User: How does this nanobody sit on its target, a bacterial MoaD/ThiS family protein?
Target: MKVIVESNLHISTLFEPPMEVELEGDGSLQSLLARLNERCRSIRFLEGGSVGDDVHEIVVNGQDLFSMPQGLDTPLREGDRVKVEVYMDPLGGG
Starting design: QVQLVESGGGLVQAGGSLRLSCTASGRTSSIKVMAWFRQAPGKERDRVSAIRFSSPETWYHDSVKGRFTISRDNAKNTVYLQMNSLKPEDTAVYYCAAGTYRGAGGPSDYDYWGQGTQVTVSS

The predicted pose of the binder on its target:
Amino acid sequence: MKVIVESNLHISTLFEPPMEVELEGDGSLQSLLARLNERCRSIRFLEGGSVGDDVHEIVVNGQDLFSMPQGLDTPLREGDRVKVEVYMDPLGGG
Amino acid sequence: QVQLVESGGGLVQAGGSLRLSCTASGRTSSIKVMAWFRQAPGKERDRVSAIRFSSPETWYHDSVKGRFTISRDNAKNTVYLQMNSLKPEDTAVYYCAAGTYRGAGGPSDYDYWGQGTQVTVSS
């Protein structure tokens, strides 16, 4: 399935939101974050099974993850819009 | 490293009240969310209530809205769950949990867990 990822992060050629991301496996939010790790190695979206320290906010179809009782296990659907905002590191690899 | 210690569980008659406490110790500055989960025998662990420190913001499961209140004492690194109008279906082991991600929602999002405290509501 494909979902749309939005973000404040933009890295030319590597991470250019809004972008379509193809999900394999169980189609969960955790699976999406794992795919984002593969796409952009400089940001830890998922770390040790939980949300990585670089992530400030996750919003699924306008709903903050804090309000979602399944959290990272939330199943995603075709065409879902997922916003992943990161802390902007002034020392980023540029 | 964070340690969570719950207290305040016990046996109470239906319609009664209990107040649960959870005190965090260790590297507590990393904690962004604290929550109460409960698990009845044969059931999965469900989030009952949560408090996000930065907004601040609270969350309640529909089954407890209007009866339970989560609150925080920053000076003591303690969160409380005031449970009023208790029902037999509230019987469960209650767990305190803490997360370092400000939007922690489901159980997989929480990094630290207490040992649990039993709440039993008799009819």
């Amino acid at each position: 399935m494909k979902v749309i990822v939005e973000s404040n992060l933009h890295i030319s050629t590597l991470f250019e939101p809004p972008m379509e991301v193809e999900l394999e496996g169980d189609g969960s939010l955790q699976s999406l974050l794992a795919r984002l790790n593969e796409r952009c190695r400089s940001i830890r979206f998922l770390e040790g099974g939980s949300v990585g320290d670089d992530v400030h906010e996750i919003v699924v179809n306008g709903q903050d993850l804090f309000s979602m009782p399944q959290g990272l296990d939330t199943p995603l659907r075709e065409g879902d819009r997922v916003k992943v905002e990161v802390y902007m590191d002034p020392l980023g690899g540029g | 490293q964070v340690q969570l210690v719950e207290s305040g569980g016990g046996l109470v008659q239906a319609g009664g009240s209990l107040r649960l406490s959870c005190t965090a110790s260790g590297r507590t500055s990393s904690i962004k969310v604290m929550a109460w989960f409960r698990q009845a025998p044969g059931k999965e662990r469900d989030r009952v209530s949560a408090i996000r420190f930065s907004s601040p913001e609270t969350w309640y499961h529909d089954s407890v809205k209007g009866r339970f209140t989560i609150s925080r004492d920053n000076a003591k690194n303690t969160v409380y769950l005031q449970m009023n109008s208790l029902k037999p279906e509230d019987t469960a082991v209650y767990y305190c949990a803490a997360g370092t991600y400000r939007g922690a929602g489901g159980p997989s999002d929480y990094d630290y867990w207490g040992q649990g405290t039993q709440v039993t509501v008799s009819s």

Expert: Binder Val33, Ala50, Arg52, Glu57 and Trp59 surround Phe66, on a target helix, while CDR3 reaches nearby strands and loops. Numbering is sequential along each chain, without an antibody scheme. All structures and binding effects here are computed, not measured. This design is the first baseline.

User: With methionine in place of Tyr101, is predicted binding stronger or weaker?

Expert: Much weaker. This CDR3 tyrosine lies against target Val51, Val55, Glu57, Ile58 and Leu65, and hydrogen-bonds to Ile58's backbone. Methionine keeps only Val51, and binder Arg102 loses target His56. The broad ring and its hydroxyl probably matter.

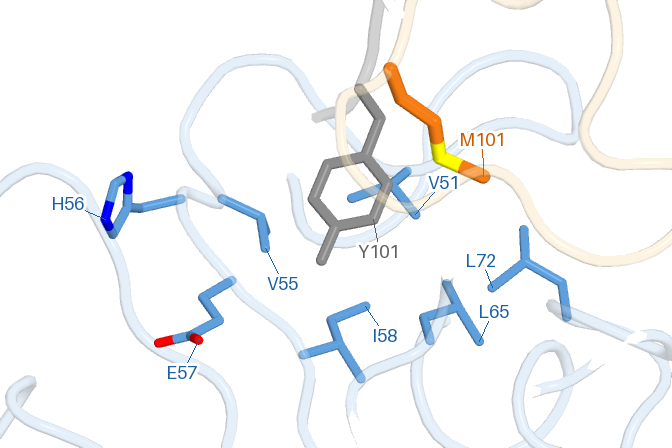
Methionine (orange) replaces Tyr101 (gray) near target Val51, Ile58 and Leu65 (blue). These views use one predicted model apiece and draw its polar contacts as dashes; the description keeps to bonds found in a majority of the models.

User: Should valine in place of Thr58 be avoided?

Expert: Not necessarily; it is predicted to be neutral. These similarly shaped side chains only graze target Phe66 from CDR2. Binder Tyr101 loses target Glu57, apparently harmlessly. The baseline stays.

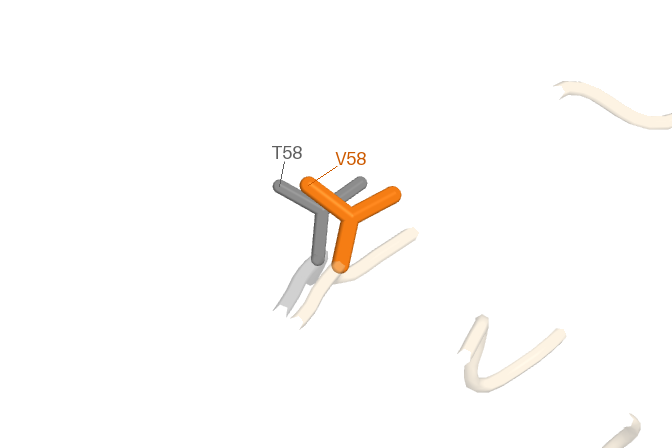
Valine replaces Thr58, with no target residue close enough to draw.

User: My colleague expects poorer binding with leucine in place of Asp111. Do the predictions agree?

Expert: Yes, modelled binding falls. Either residue merely brushes target Ser50 from CDR3. Binder Arg102 gains a hydrogen bond to target His56's backbone and Tyr101 loses target Glu57, but neither shift clearly explains the decline.

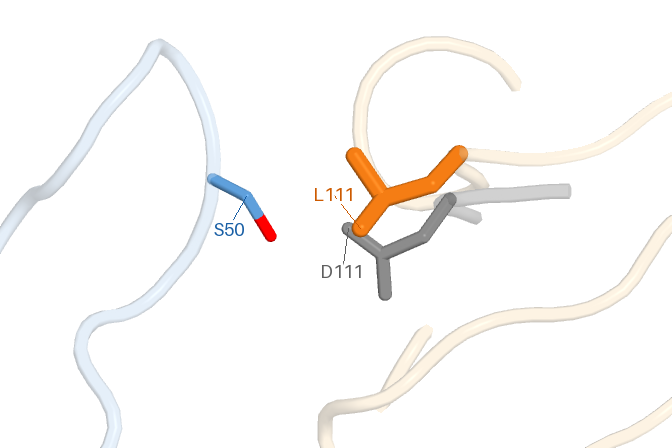
Leucine replaces Asp111 near target Ser50.

User: Does proline in place of Arg52 strengthen or weaken predicted binding?

Expert: It weakens it greatly, leaving no reliable pose. This CDR2 arginine forms a salt bridge with target Asp64 and rests against Phe66. Proline lacks both the charge and the reach, a likely cause.

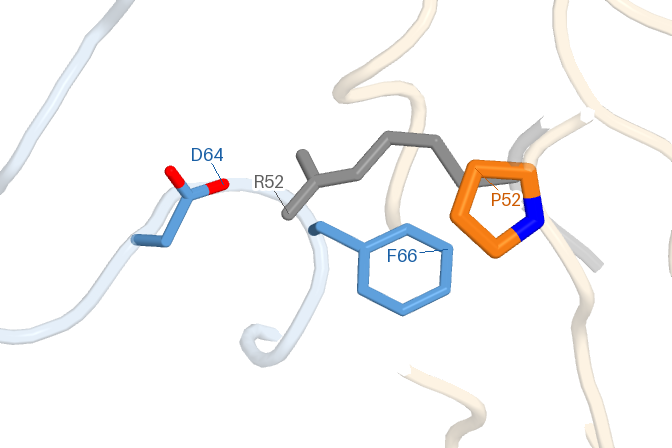
Proline replaces Arg52 near target Asp64 and Phe66.

User: Is arginine in place of Tyr101 one to avoid?

Expert: Yes, predicted binding drops sharply, and the docking becomes uncertain. A flexible, charged side chain presumably suits target Val51, Val55 and Leu65 less than an aromatic ring does.

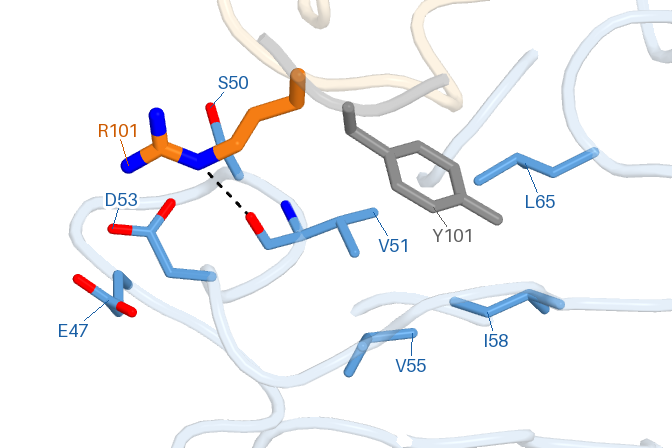
Arginine replaces Tyr101 near target Val51, Val55, Ile58 and Leu65.

User: Is my colleague right to expect a poorer binder with leucine in place of Ile51?

Expert: No, computed binding is comparable. Both isomers make only glancing contact with target Phe66 from CDR2, so little changes. The baseline keeps isoleucine.

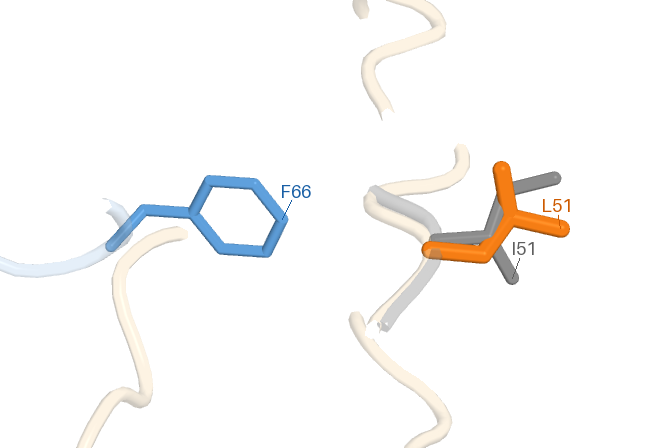
Leucine replaces Ile51 near target Phe66.

User: Would you predict stronger or weaker binding with methionine in place of Gly103?

Expert: Far weaker, with no dependable pose. This CDR3 glycine makes a backbone-to-backbone hydrogen bond with target Phe66, and a side chain may crowd that close approach.

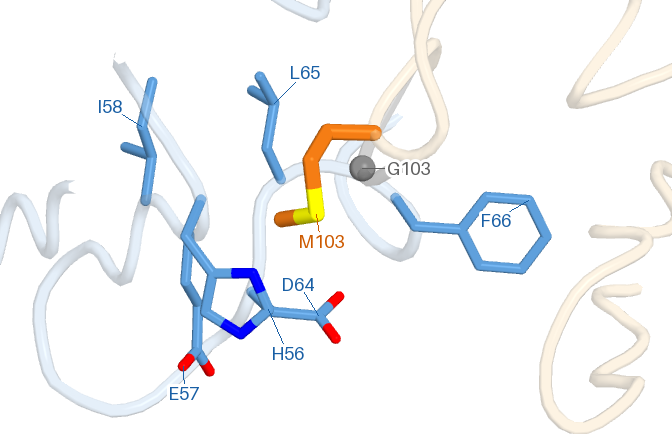
Methionine replaces Gly103 near target Glu57, Leu65 and Phe66.

User: Should glutamate in place of Asp109 be avoided?

Expert: No, it boosts predicted binding and becomes the baseline. Both acids extend from CDR3 to target Gly71 and Leu72, hydrogen-bonding to Leu72's backbone. Elsewhere, binder Trp59 gains a hydrogen bond to target Ser67's backbone, while Tyr101 loses packing with target Glu57 and Ile58, and Ser108 loses its bond to target Asp73. The longer side chain may let the binder settle differently, though these mixed shifts leave the cause open.

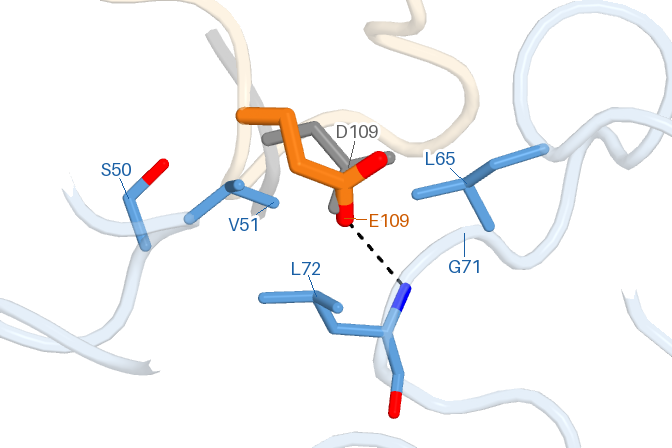
Glutamate replaces Asp109 near target Gly71 and Leu72.

User: My colleague thinks leucine in place of Arg52 will lower predicted binding. Is that so?

Expert: Yes, steeply, and no trustworthy pose emerges. Leucine could in principle pack against target Phe66, but it cannot pair with Asp64.

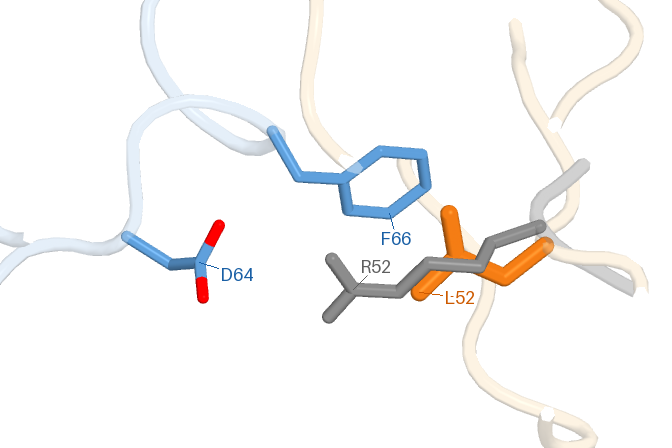
Leucine replaces Arg52 near target Asp64 and Phe66.

User: With leucine in place of the binder's Glu57, is the modelled interaction stronger or weaker?

Expert: Weaker. Both side chains lie against target Phe66, so the contacts offer no explanation. The glutamate might help position nearby binder Arg52, but that is conjecture.

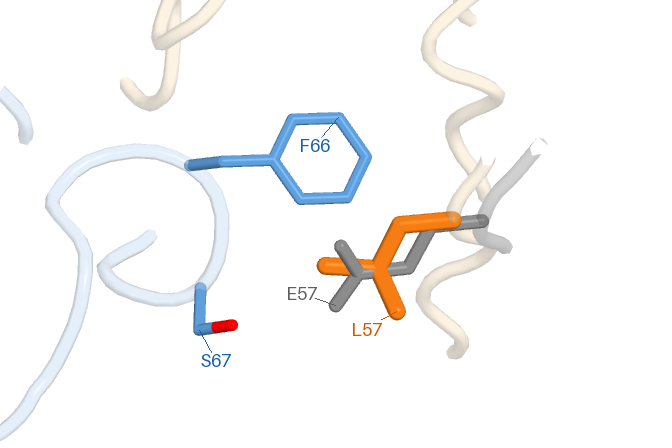
Leucine replaces binder Glu57 near target Phe66 and Ser67.

User: On the baseline carrying Glu109, should methionine in place of Gly103 be avoided?

Expert: Yes, predicted binding drops heavily. Here methionine keeps the backbone bond to target Phe66 and adds packing with target Glu57 and Leu65. However, binder Tyr101 loses target Val55 and its bond to Ile58, suggesting the added bulk displaces it.

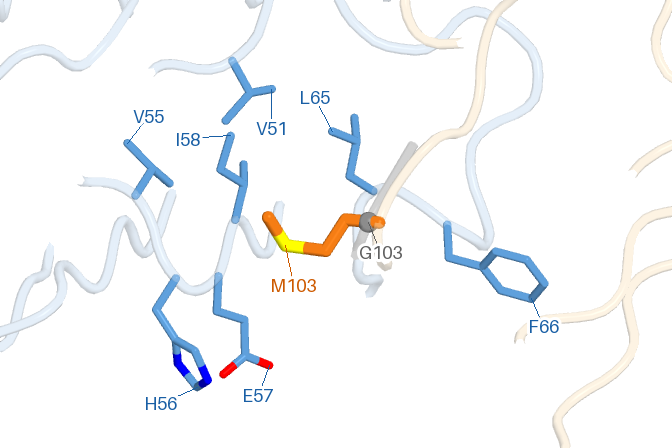
Methionine replaces Gly103 near target Val55, Glu57, Ile58, Leu65 and Phe66.

User: Does histidine in place of Arg102 lower predicted binding, as my colleague suspects?

Expert: No, it is predicted to bind more strongly and becomes the baseline. Like arginine, this CDR3 histidine rests against target His56, but it adds a hydrogen bond to that residue's backbone. Binder Tyr101 also bonds there now, giving up target Val55 and its bond to Ile58. The compact ring may fit this strand better.

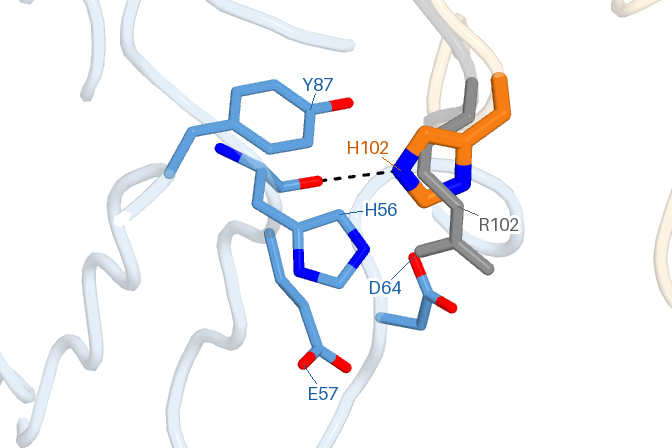
Histidine replaces Arg102 near target His56, Glu57 and Asp64.

User: Is predicted binding stronger or weaker with proline in place of Gly105?

Expert: Much weaker, and the binder's placement is uncertain. This CDR3 glycine skims target Leu65, Phe66, Met68, Pro69 and Gly71. Proline's ring may crowd that surface or restrict the loop's shape.

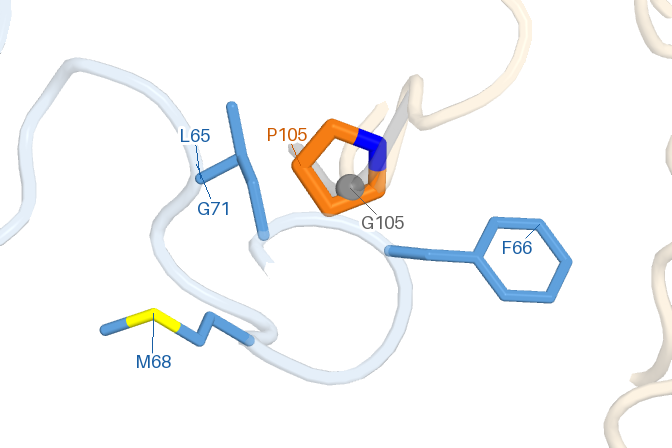
Proline replaces Gly105 near target Leu65, Phe66, Met68 and Gly71.

User: Should a designer avoid asparagine in place of Gly106?

Expert: Yes, computed binding falls a long way, without a reliable pose. The glycine lightly touches the target loop from Met68 to Gly71, where there may be little room for a side chain.

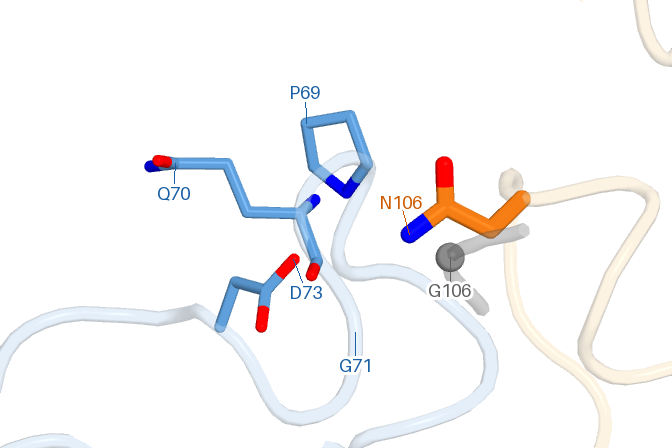
Asparagine replaces Gly106 near target Pro69, Gln70 and Gly71.

User: My colleague expects phenylalanine in place of Arg52 to bind more poorly. What is your view?

Expert: The prediction agrees, by a wide margin, and yields no credible pose. A ring could stack with target Phe66, but like proline and leucine it offers Asp64 no charge. The salt bridge is probably important.

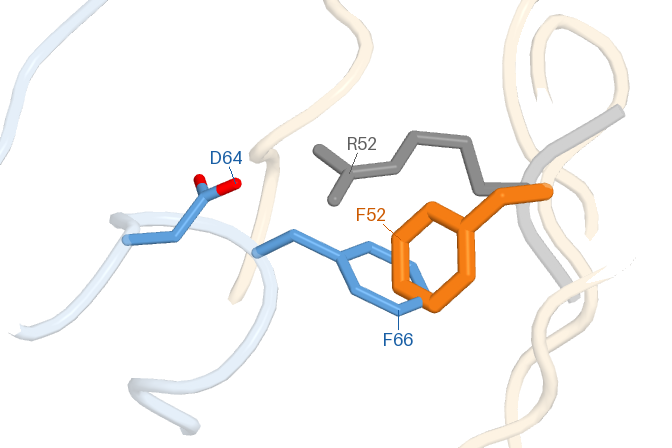
Phenylalanine replaces Arg52 near target Asp64 and Phe66, with the candidate overlaid on the earlier design's pose.

User: Does serine in place of Gly106 give stronger or weaker predicted binding?

Expert: Far weaker, again with uncertain docking. Even a small side chain fares badly beside target Pro69 and Gln70, suggesting tight space or a backbone shape that needs glycine.

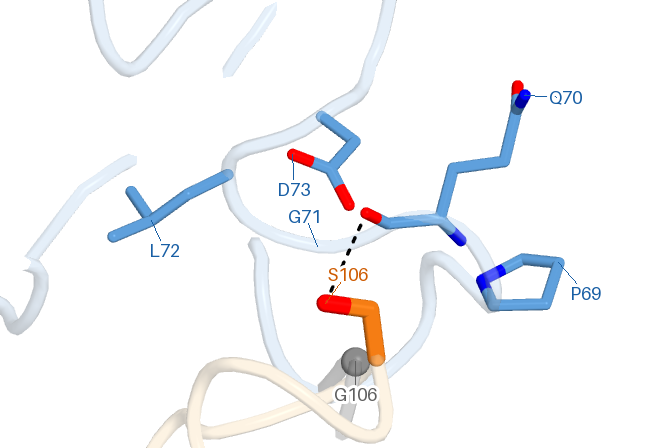
Serine replaces Gly106 near target Pro69, Gln70 and Gly71.

User: Should asparagine in place of Tyr101 be avoided?

Expert: Yes, predicted binding drops severely. In this baseline, tyrosine lies against target Val51 and His56 and hydrogen-bonds to His56's backbone. Asparagine only grazes Val51, probably being too short to span the patch.

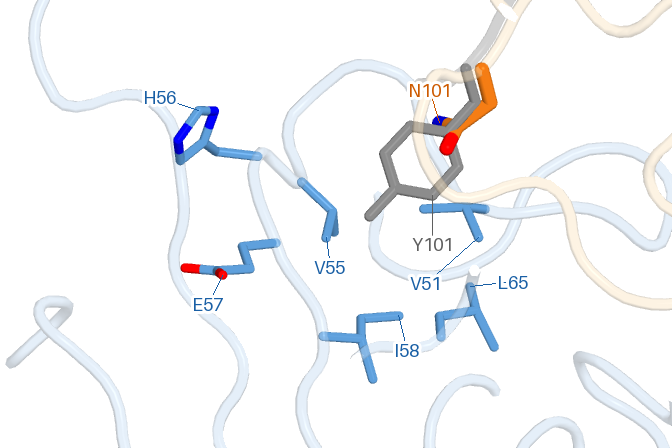
Asparagine replaces Tyr101 near target Val51 and His56.

User: Which candidate is best overall?

Expert: The one carrying both replacements, Glu109 and His102. It is predicted to bind far better than the starting design, with a confidently modelled interface.
Final design: QVQLVESGGGLVQAGGSLRLSCTASGRTSSIKVMAWFRQAPGKERDRVSAIRFSSPETWYHDSVKGRFTISRDNAKNTVYLQMNSLKPEDTAVYYCAAGTYHGAGGPSEYDYWGQGTQVTVSS

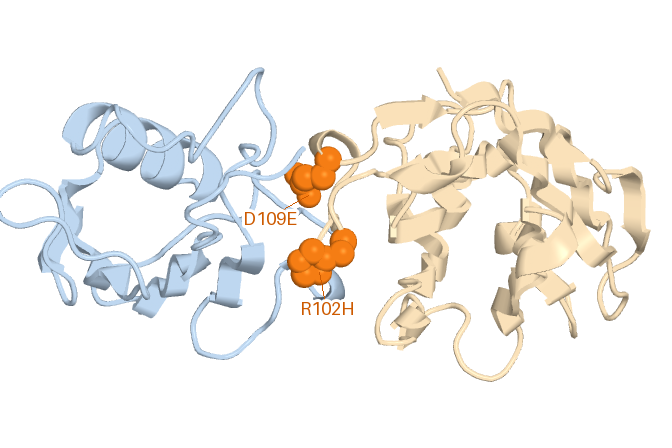
The final complex shows the target in pale blue, the binder in pale orange and the changed side chains as orange spheres.

User: What does this target want from a binder?

Expert: The predictions favor enclosing target Phe66 with binder Val33, Ala50, Arg52, Glu57 and Trp59, while framework Arg47 and CDR3 Gly103 hydrogen-bond to its backbone. Position 52 appears to need a long, positive side chain for target Asp64. Binder Glu57 does better than leucine, despite sitting near that same negative charge in the final model.

In CDR3, they favor tyrosine's ring at 101 against target Val51 and His56, histidine at 102 for His56's backbone, and glutamate at 109 for Leu72's backbone. Conservative replacements at peripheral binder positions 51 and 58 look neutral, but leucine at 111 is disfavored. Above all, the predictions argue against removing the binder's Arg52 charge or Tyr101 ring, and against adding side chains at Gly103, Gly105 or Gly106.